Single edits to a minibinder against a COQ10 START domain protein

The target is the coenzyme Q-binding protein COQ10 START domain-containing protein from a Chloroflexota bacterium, or possibly one domain of it.

Target sequence: MYSENRITINAPMPLIFAASANIEDWPRILPHYRYVRPRHWPDGCAVYAMSAWRNFWPVNWTSTQEVIPPDQPSGPLVRYKHVKGVTQGMDVEWSFTPTNAGILVRISHDFHPGWPLLGGWPAQLVVGRLFVENIADKTLHGIKRYVERGN

The site spans a largely hydrophobic helix, several strands with mixed polar and aromatic side chains, and neighbouring loops. The binder has 71 residues, arranged in three helices and their flanking loops.

Starting design: DDDDEFSIFELIAMLIFFLELKAYAEQYDPDDPDEYDKNPYYYFFSNPDSPSPDEVYEKLLAELRRKLAEQ

Backbone model:
Amino acid sequence: MYSENRITINAPMPLIFAASANIEDWPRILPHYRYVRPRHWPDGCAVYAMSAWRNFWPVNWTSTQEVIPPDQPSGPLVRYKHVKGVTQGMDVEWSFTPTNAGILVRISHDFHPGWPLLGGWPAQLVVGRLFVENIADKTLHGIKRYVERGN
Amino acid sequence: DDDDEFSIFELIAMLIFFLELKAYAEQYDPDDPDEYDKNPYYYFFSNPDSPSPDEVYEKLLAELRRKLAEQ
Repeated sequence: MYSENRITINAPMPLIFAASANIEDWPRILPHYRYVRPRHWPDGCAVYAMSAWRNFWPVNWTSTQEVIPPDQPSGPLVRYKHVKGVTQGMDVEWSFTPTNAGILVRISHDFHPGWPLLGGWPAQLVVGRLFVENIADKTLHGIKRYVERGN
Repeated sequence: DDDDEFSIFELIAMLIFFLELKAYAEQYDPDDPDEYDKNPYYYFFSNPDSPSPDEVYEKLLAELRRKLAEQ
């Protein structure tokens, strides 16, 4: 399963990248996020237990994070891998592209289900469209509102 | 454009998905913490501030009933 969300944000790249990568701030700036908590993980892995609302339905997952800053040739990028939860096996990538209209922020989700139950079409429909795409869209719009108003 | 209301079709799909998760959880020993953390039904609701799975189910049903009454 593959999905993609996009938004154009009219703010400086450093502000957009910081809001996108400093996910421990997300519960403060994004109303649909319940918590983002660092977890101890061996040998240099950044790992977070995360939770968001889909309306009244709470969702939880644990994700690794790899941050590639704008000053590196392969960046700016932020990558996640879901290692626990209903979406275990999800690969996530954020990219940030300057355009004449602002910074194009793109989130891709590539879901390789880690549970036998989630191989069926009803679970993929609900998880992919109703949860993942919705939450990612709210996250992008929330970051846009925050960085465009915060300055 | 971020009206979070679910359509009748989406609510039915969510109820089916919820019942599949619950049926999967019934194969699981809640007294074994390794099995508990590995079960997507309980992991989905595992923090102390979450509504219970039954509360989520009843809210889905209530929203479906409300939408059907609007037709």

All structures and outcomes are computed rather than measured, so each change in binding reflects how a model judges that variant's interface. Each edit is made to the incumbent, the best binder so far.

1. D2N removes a charge from the binder's N-terminal loop, where D2 has no steady contact with the target. The variant is predicted to bind about as well as the starting design, which remains the incumbent. N2 finds no lasting partner either, so the position probably lies outside the interface.

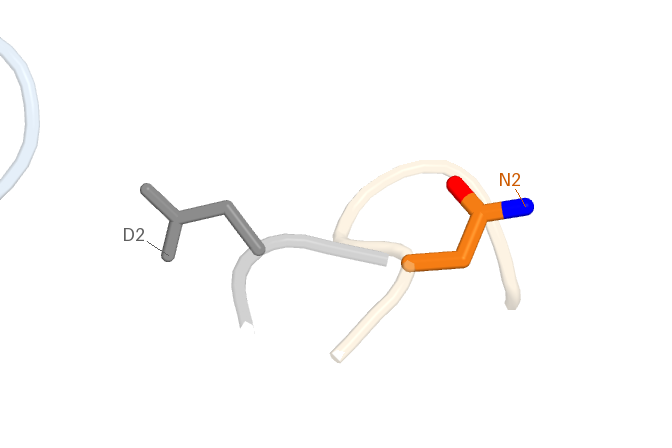
D2N, with the old side chain gray and the new one orange; target residues, blue in close-ups, are too distant to be drawn here. Throughout, dashed lines are the polar contacts of just the one model drawn; only those that persist from model to model count as bonds in the text.

2. S50N sits in the loop between binder helices 2 and 3, where S50 hydrogen-bonds to target R34 and rests against P58. For predicted binding, the edit is beneficial, and it is carried forward. N50 keeps both partners, and binder F6 gains contact with target F56. The amide may offer better hydrogen-bond geometry, but the unchanged partners leave the reason open.

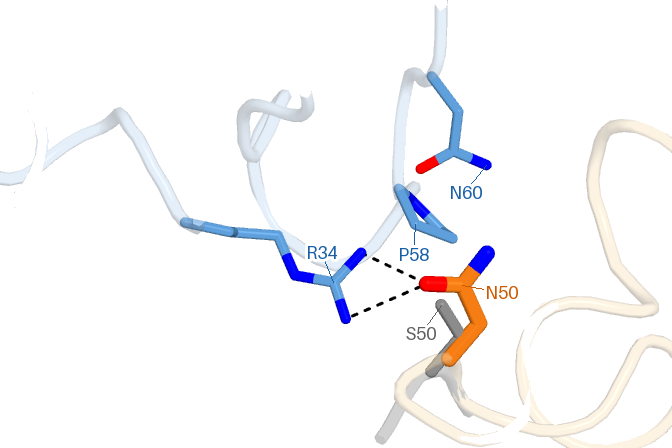
S50N with target R34, P58 and N60.

3. K59R exchanges one positive side chain for another in binder helix 3, where K59 lies against target F56. Computed against the incumbent, the outcome is negative for binding. R59 still meets F56 and binder P40 gains target V86, but binder F17 loses target W57. The bulkier guanidinium may disturb packing around these adjacent target aromatics. K59 stays.

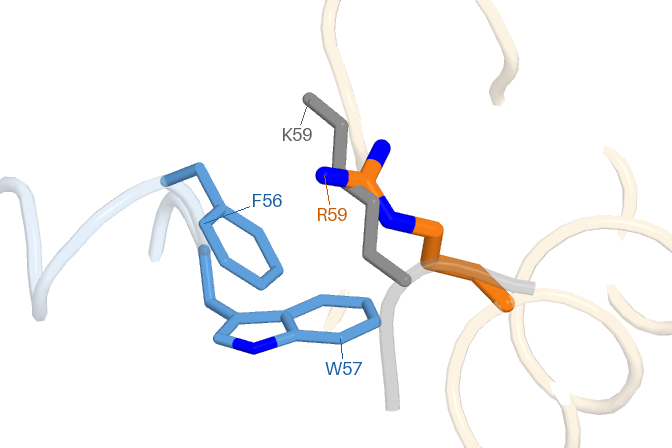
K59R beside target F56 and W57.

4. The binder is altered by F6E in its N-terminal loop, where the ring contacts target R54, N55 and F56. Its modelled grip loosens, and the edit is dropped. E6 forms a salt bridge with R54 and a hydrogen bond to N55. However, binder D4 loses its backbone hydrogen bond to N55, and binder F9 leaves target W121 and L125. The new polar contacts apparently do not repay the lost packing.

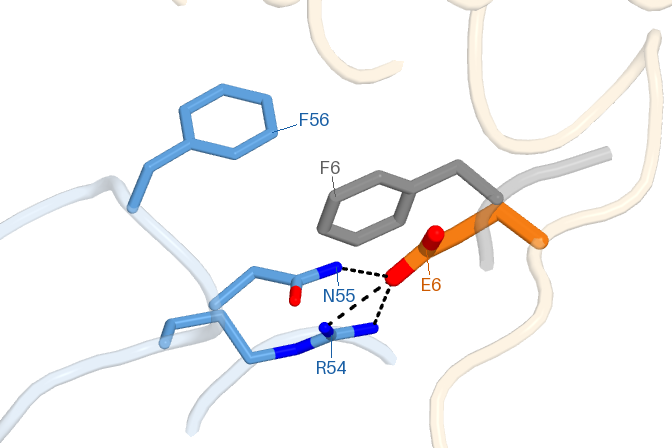
F6E with target R54, N55 and F56.

5. P40R puts a long, charged side chain in binder helix 2, where P40 touches target W115. When it is modelled, the complex is destabilized. R40 lies along target G85 and V86 and hydrogen-bonds to the Q88 backbone, but gives up W115, while binder P51 loses target W53. These two tryptophan contacts may be worth more than the gains here and elsewhere. P40 stays.

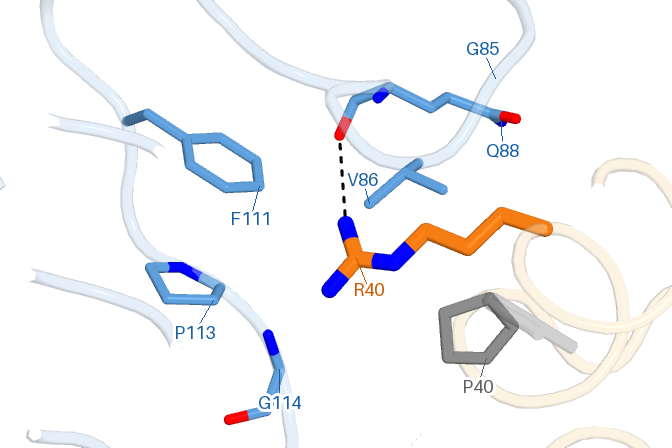
P40R with nearby target residues, including G85, V86 and Q88.

6. V56I enlarges a side chain in binder helix 3 that sits against target F56 and W57. The variant is predicted to bind better and becomes the incumbent. I56 contacts W57 and P58, while binder E63 picks up F56. In the preceding binder loop, D49 reaches target Y35 and N50 adds a hydrogen bond to target N60. The extra carbon plausibly fills space beside P58 and helps seat that loop.

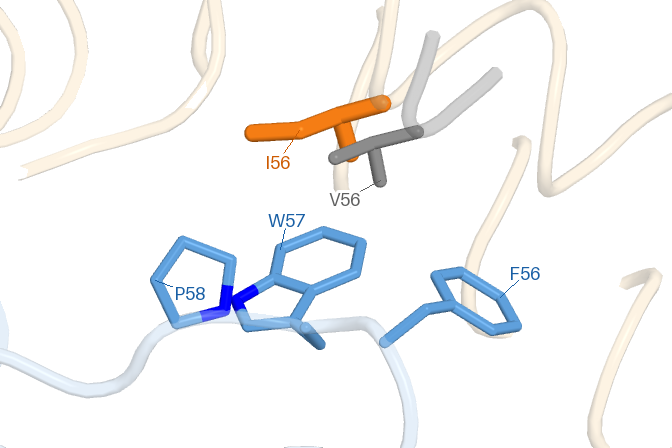
V56I with target F56, W57 and P58.

7. Y41L replaces a ring in binder helix 2 that currently touches target W115 and L117. For predicted binding, the edit is very harmful, and it is dropped. L41 has no stable target contact, and the losses elsewhere include binder F17 against target W57. Leucine is hydrophobic, but probably lacks the reach and flat face that fit this target loop.

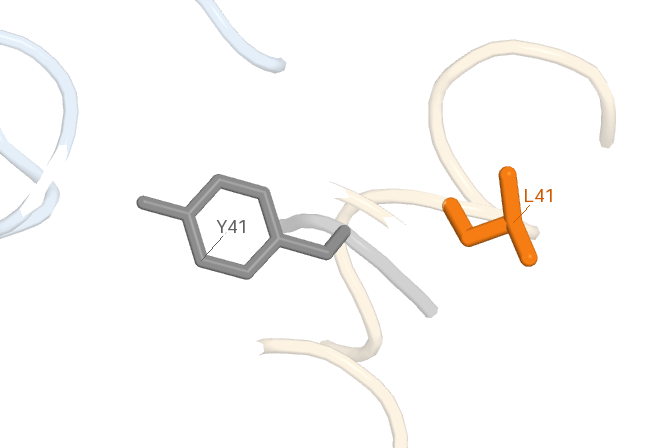
Y41L, with no target residue near enough to be drawn.

8. Y42A trims the next residue of binder helix 2, which makes no persistent contact with the target. Computed against the incumbent, the outcome is flat for binding, and Y42 is retained. A42 likewise has no partner, although binder Y43 gains target W61. Unlike the ring at position 41, this one seems to contribute little to the interface.

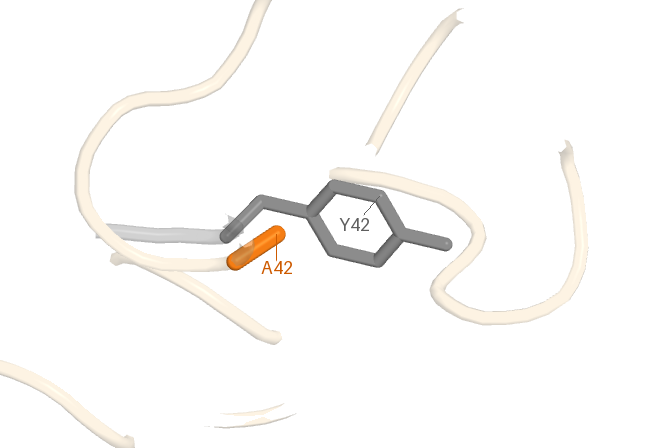
Y42A, with no target residue within drawing distance.

9. The binder is altered by F6Q, at a loop position that now contacts target L130 as well as R54, N55 and F56. Its predicted grip loosens sharply, so F6 stays. Q6 only grazes R54 and N55, and binder E63 loses F56. Both polar replacements fare worse than phenylalanine, which suggests that a broad nonpolar surface is what counts here.

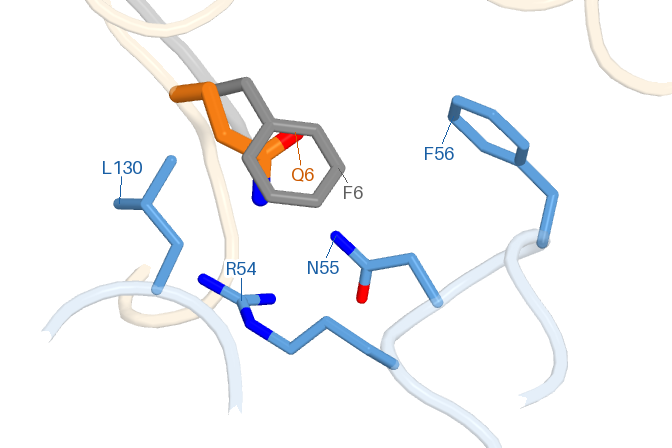
F6Q with target R54, N55, F56 and L130.

10. M14S shortens a side chain in binder helix 1 that lies among target W57, V126 and L130. In the model, the complex is strongly destabilized, and the edit is discarded. S14 keeps only W57. A small hydroxyl-bearing residue probably leaves a gap against the hydrophobic target helix, which the long, flexible methionine can fill.

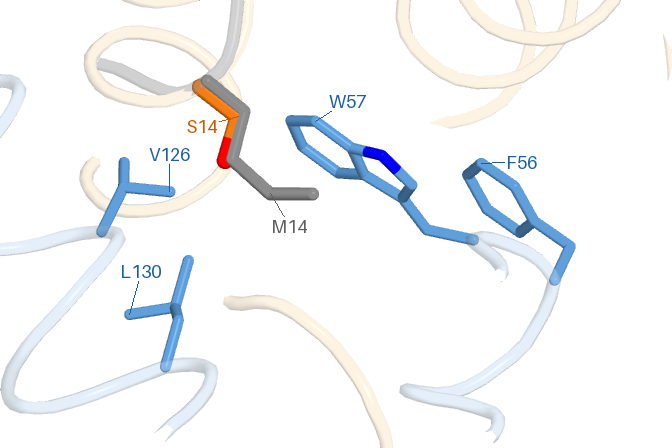
M14S among target F56, W57, V126 and L130.

11. P51D changes the binder loop before helix 3, where P51 nestles against target W53 and P58. The variant is predicted to bind far worse and is not kept. D51 holds no steady contact, binder F17 and F18 both lose target W57, and binder F6 loses target F56. Proline likely supplies both a nonpolar surface and a loop shape on which more distant packing depends.

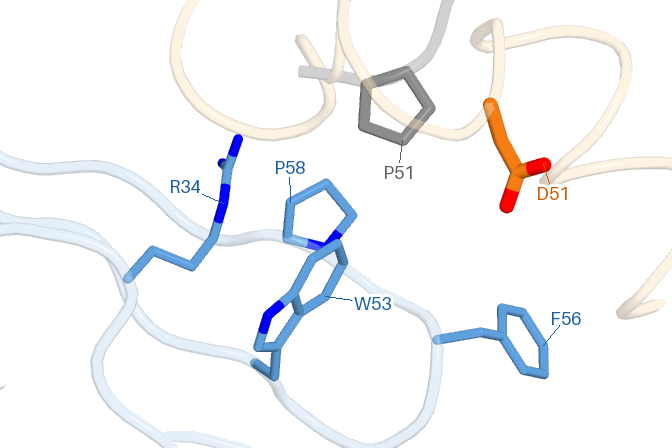
P51D with target R34, W53, F56 and P58.

12. Y41W enlarges the binder helix 2 ring that meets target W115 and L117. For predicted binding, the edit is harmful, and Y41 stays. W41 settles on no target residue, even as binder M14 and F44 gain target F131 and V86, respectively. Taken with Y41L, this suggests that tyrosine's particular size and shape matter beyond being hydrophobic or aromatic.

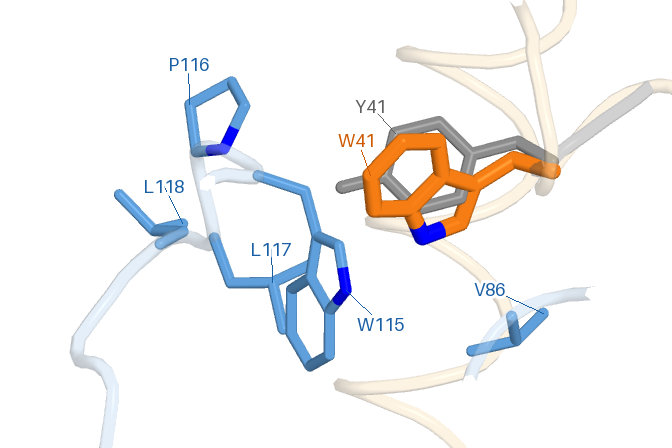
Y41W near target V86, W115, P116, L117 and L118.

13. N50S restores the original binder loop residue, at a stage when N50 hydrogen-bonds to target R34 and N60 and touches P58. Computed against the incumbent, the outcome is negative for binding, so N50 remains. S50 keeps R34 and P58 but misses N60. Binder D4 also loses its salt bridges to target R54 and K138, though binder D3 takes up K138. Serine is probably too short to link R34 and N60.

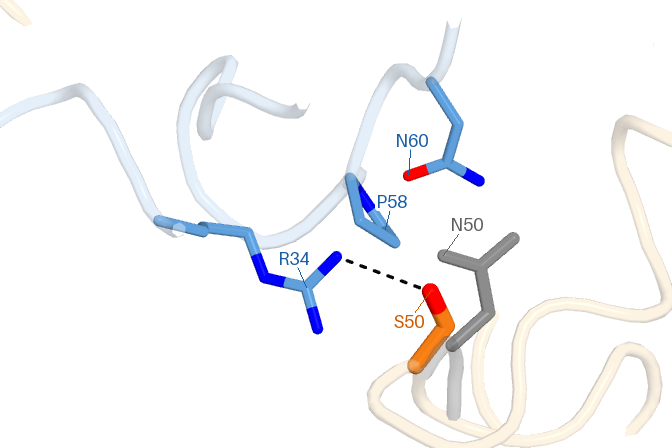
N50S with target R34, P58 and N60.

14. The binder is altered by N50Q, lengthening the loop amide that links target R34 and N60 beside P58. Its modelled grip loosens, and the edit is dropped. Like serine, Q50 keeps R34 and P58 without bonding to N60, and binder D4 again loses its salt bridges. With shorter and longer side chains both behind, asparagine appears to have the length this site suits.

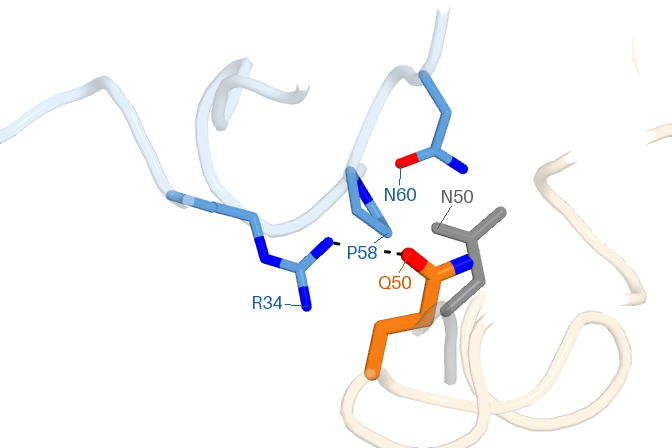
N50Q with target R34, P58 and N60.

15. F44Q swaps a ring for an amide in binder helix 2, where F44 leans on target W57. When it is modelled, the complex is stabilized, and the variant becomes the incumbent. Q44 hydrogen-bonds to the target backbone at P58 and N60, bonds to the N60 side chain and touches V86. Binder Y43, N47 and D49 add contacts with target W61, N60 and Y35, respectively. As both donor and acceptor, the amide probably satisfies polar groups on the strand that phenylalanine cannot.

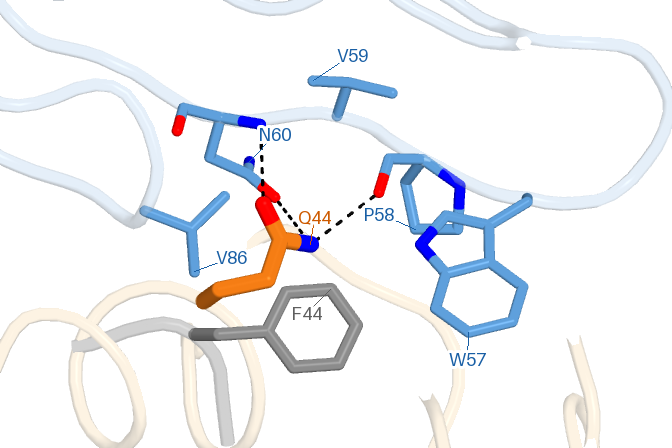
F44Q with target W57, P58, V59, N60 and V86.

16. F18L replaces a ring in binder helix 1 that contacts target W57. The variant is predicted to bind worse, and F18 stays. L18 still touches W57, but binder Q44 loses target V86 and its bond to the N60 side chain, and binder F6 loses target L130. The larger ring may hold the binder against W57 in a position that supports those contacts.

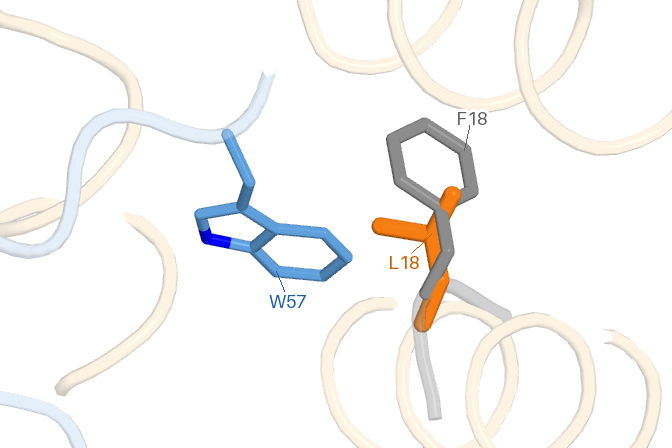
F18L beside target W57.

The best design overall is variant 15, which carries S50N/V56I/F44Q. It is predicted to bind far better than the starting design, and its interface is modelled with confidence.

Final design: DDDDEFSIFELIAMLIFFLELKAYAEQYDPDDPDEYDKNPYYYQFSNPDNPSPDEIYEKLLAELRRKLAEQ

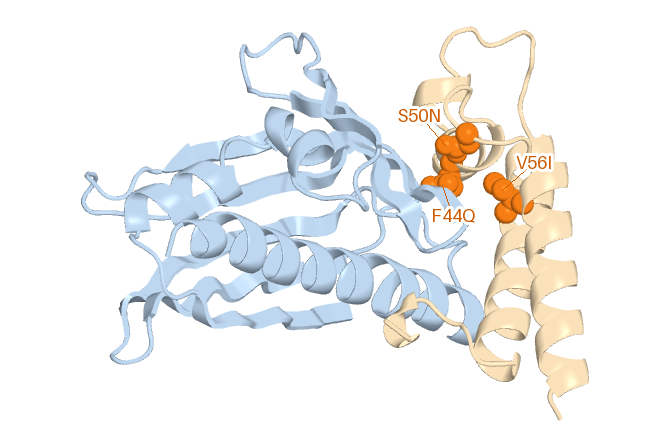
The final complex, with the target pale blue, the binder pale orange and binder Q44, N50 and I56 as orange spheres.

The predictions favor a binder that wraps target F56, W57 and the helix around V126 and L130 in nonpolar side chains. That means aromatic rings at binder positions 6 and 18, a long hydrophobic residue at 14 and isoleucine over valine at 56. Binder F17 also packs broadly here, though no variant tests it. Nearby, the models prefer binder P51 against target W53, binder P40 and Y41 against target W115, and lysine over arginine at binder position 59.

Along the target strands, the predictions favor amides of matching reach: binder Q44 for the target backbone at P58 and N60, and binder N50 between target R34 and N60. They argue against polar replacements at binder positions 6, 14, 40 and 51, even when a new salt bridge or hydrogen bond appears, and against assuming that a similar side chain will serve at 18, 41 or 50. The edits at positions 2 and 42, which lack steady target contacts, leave predicted binding about the same.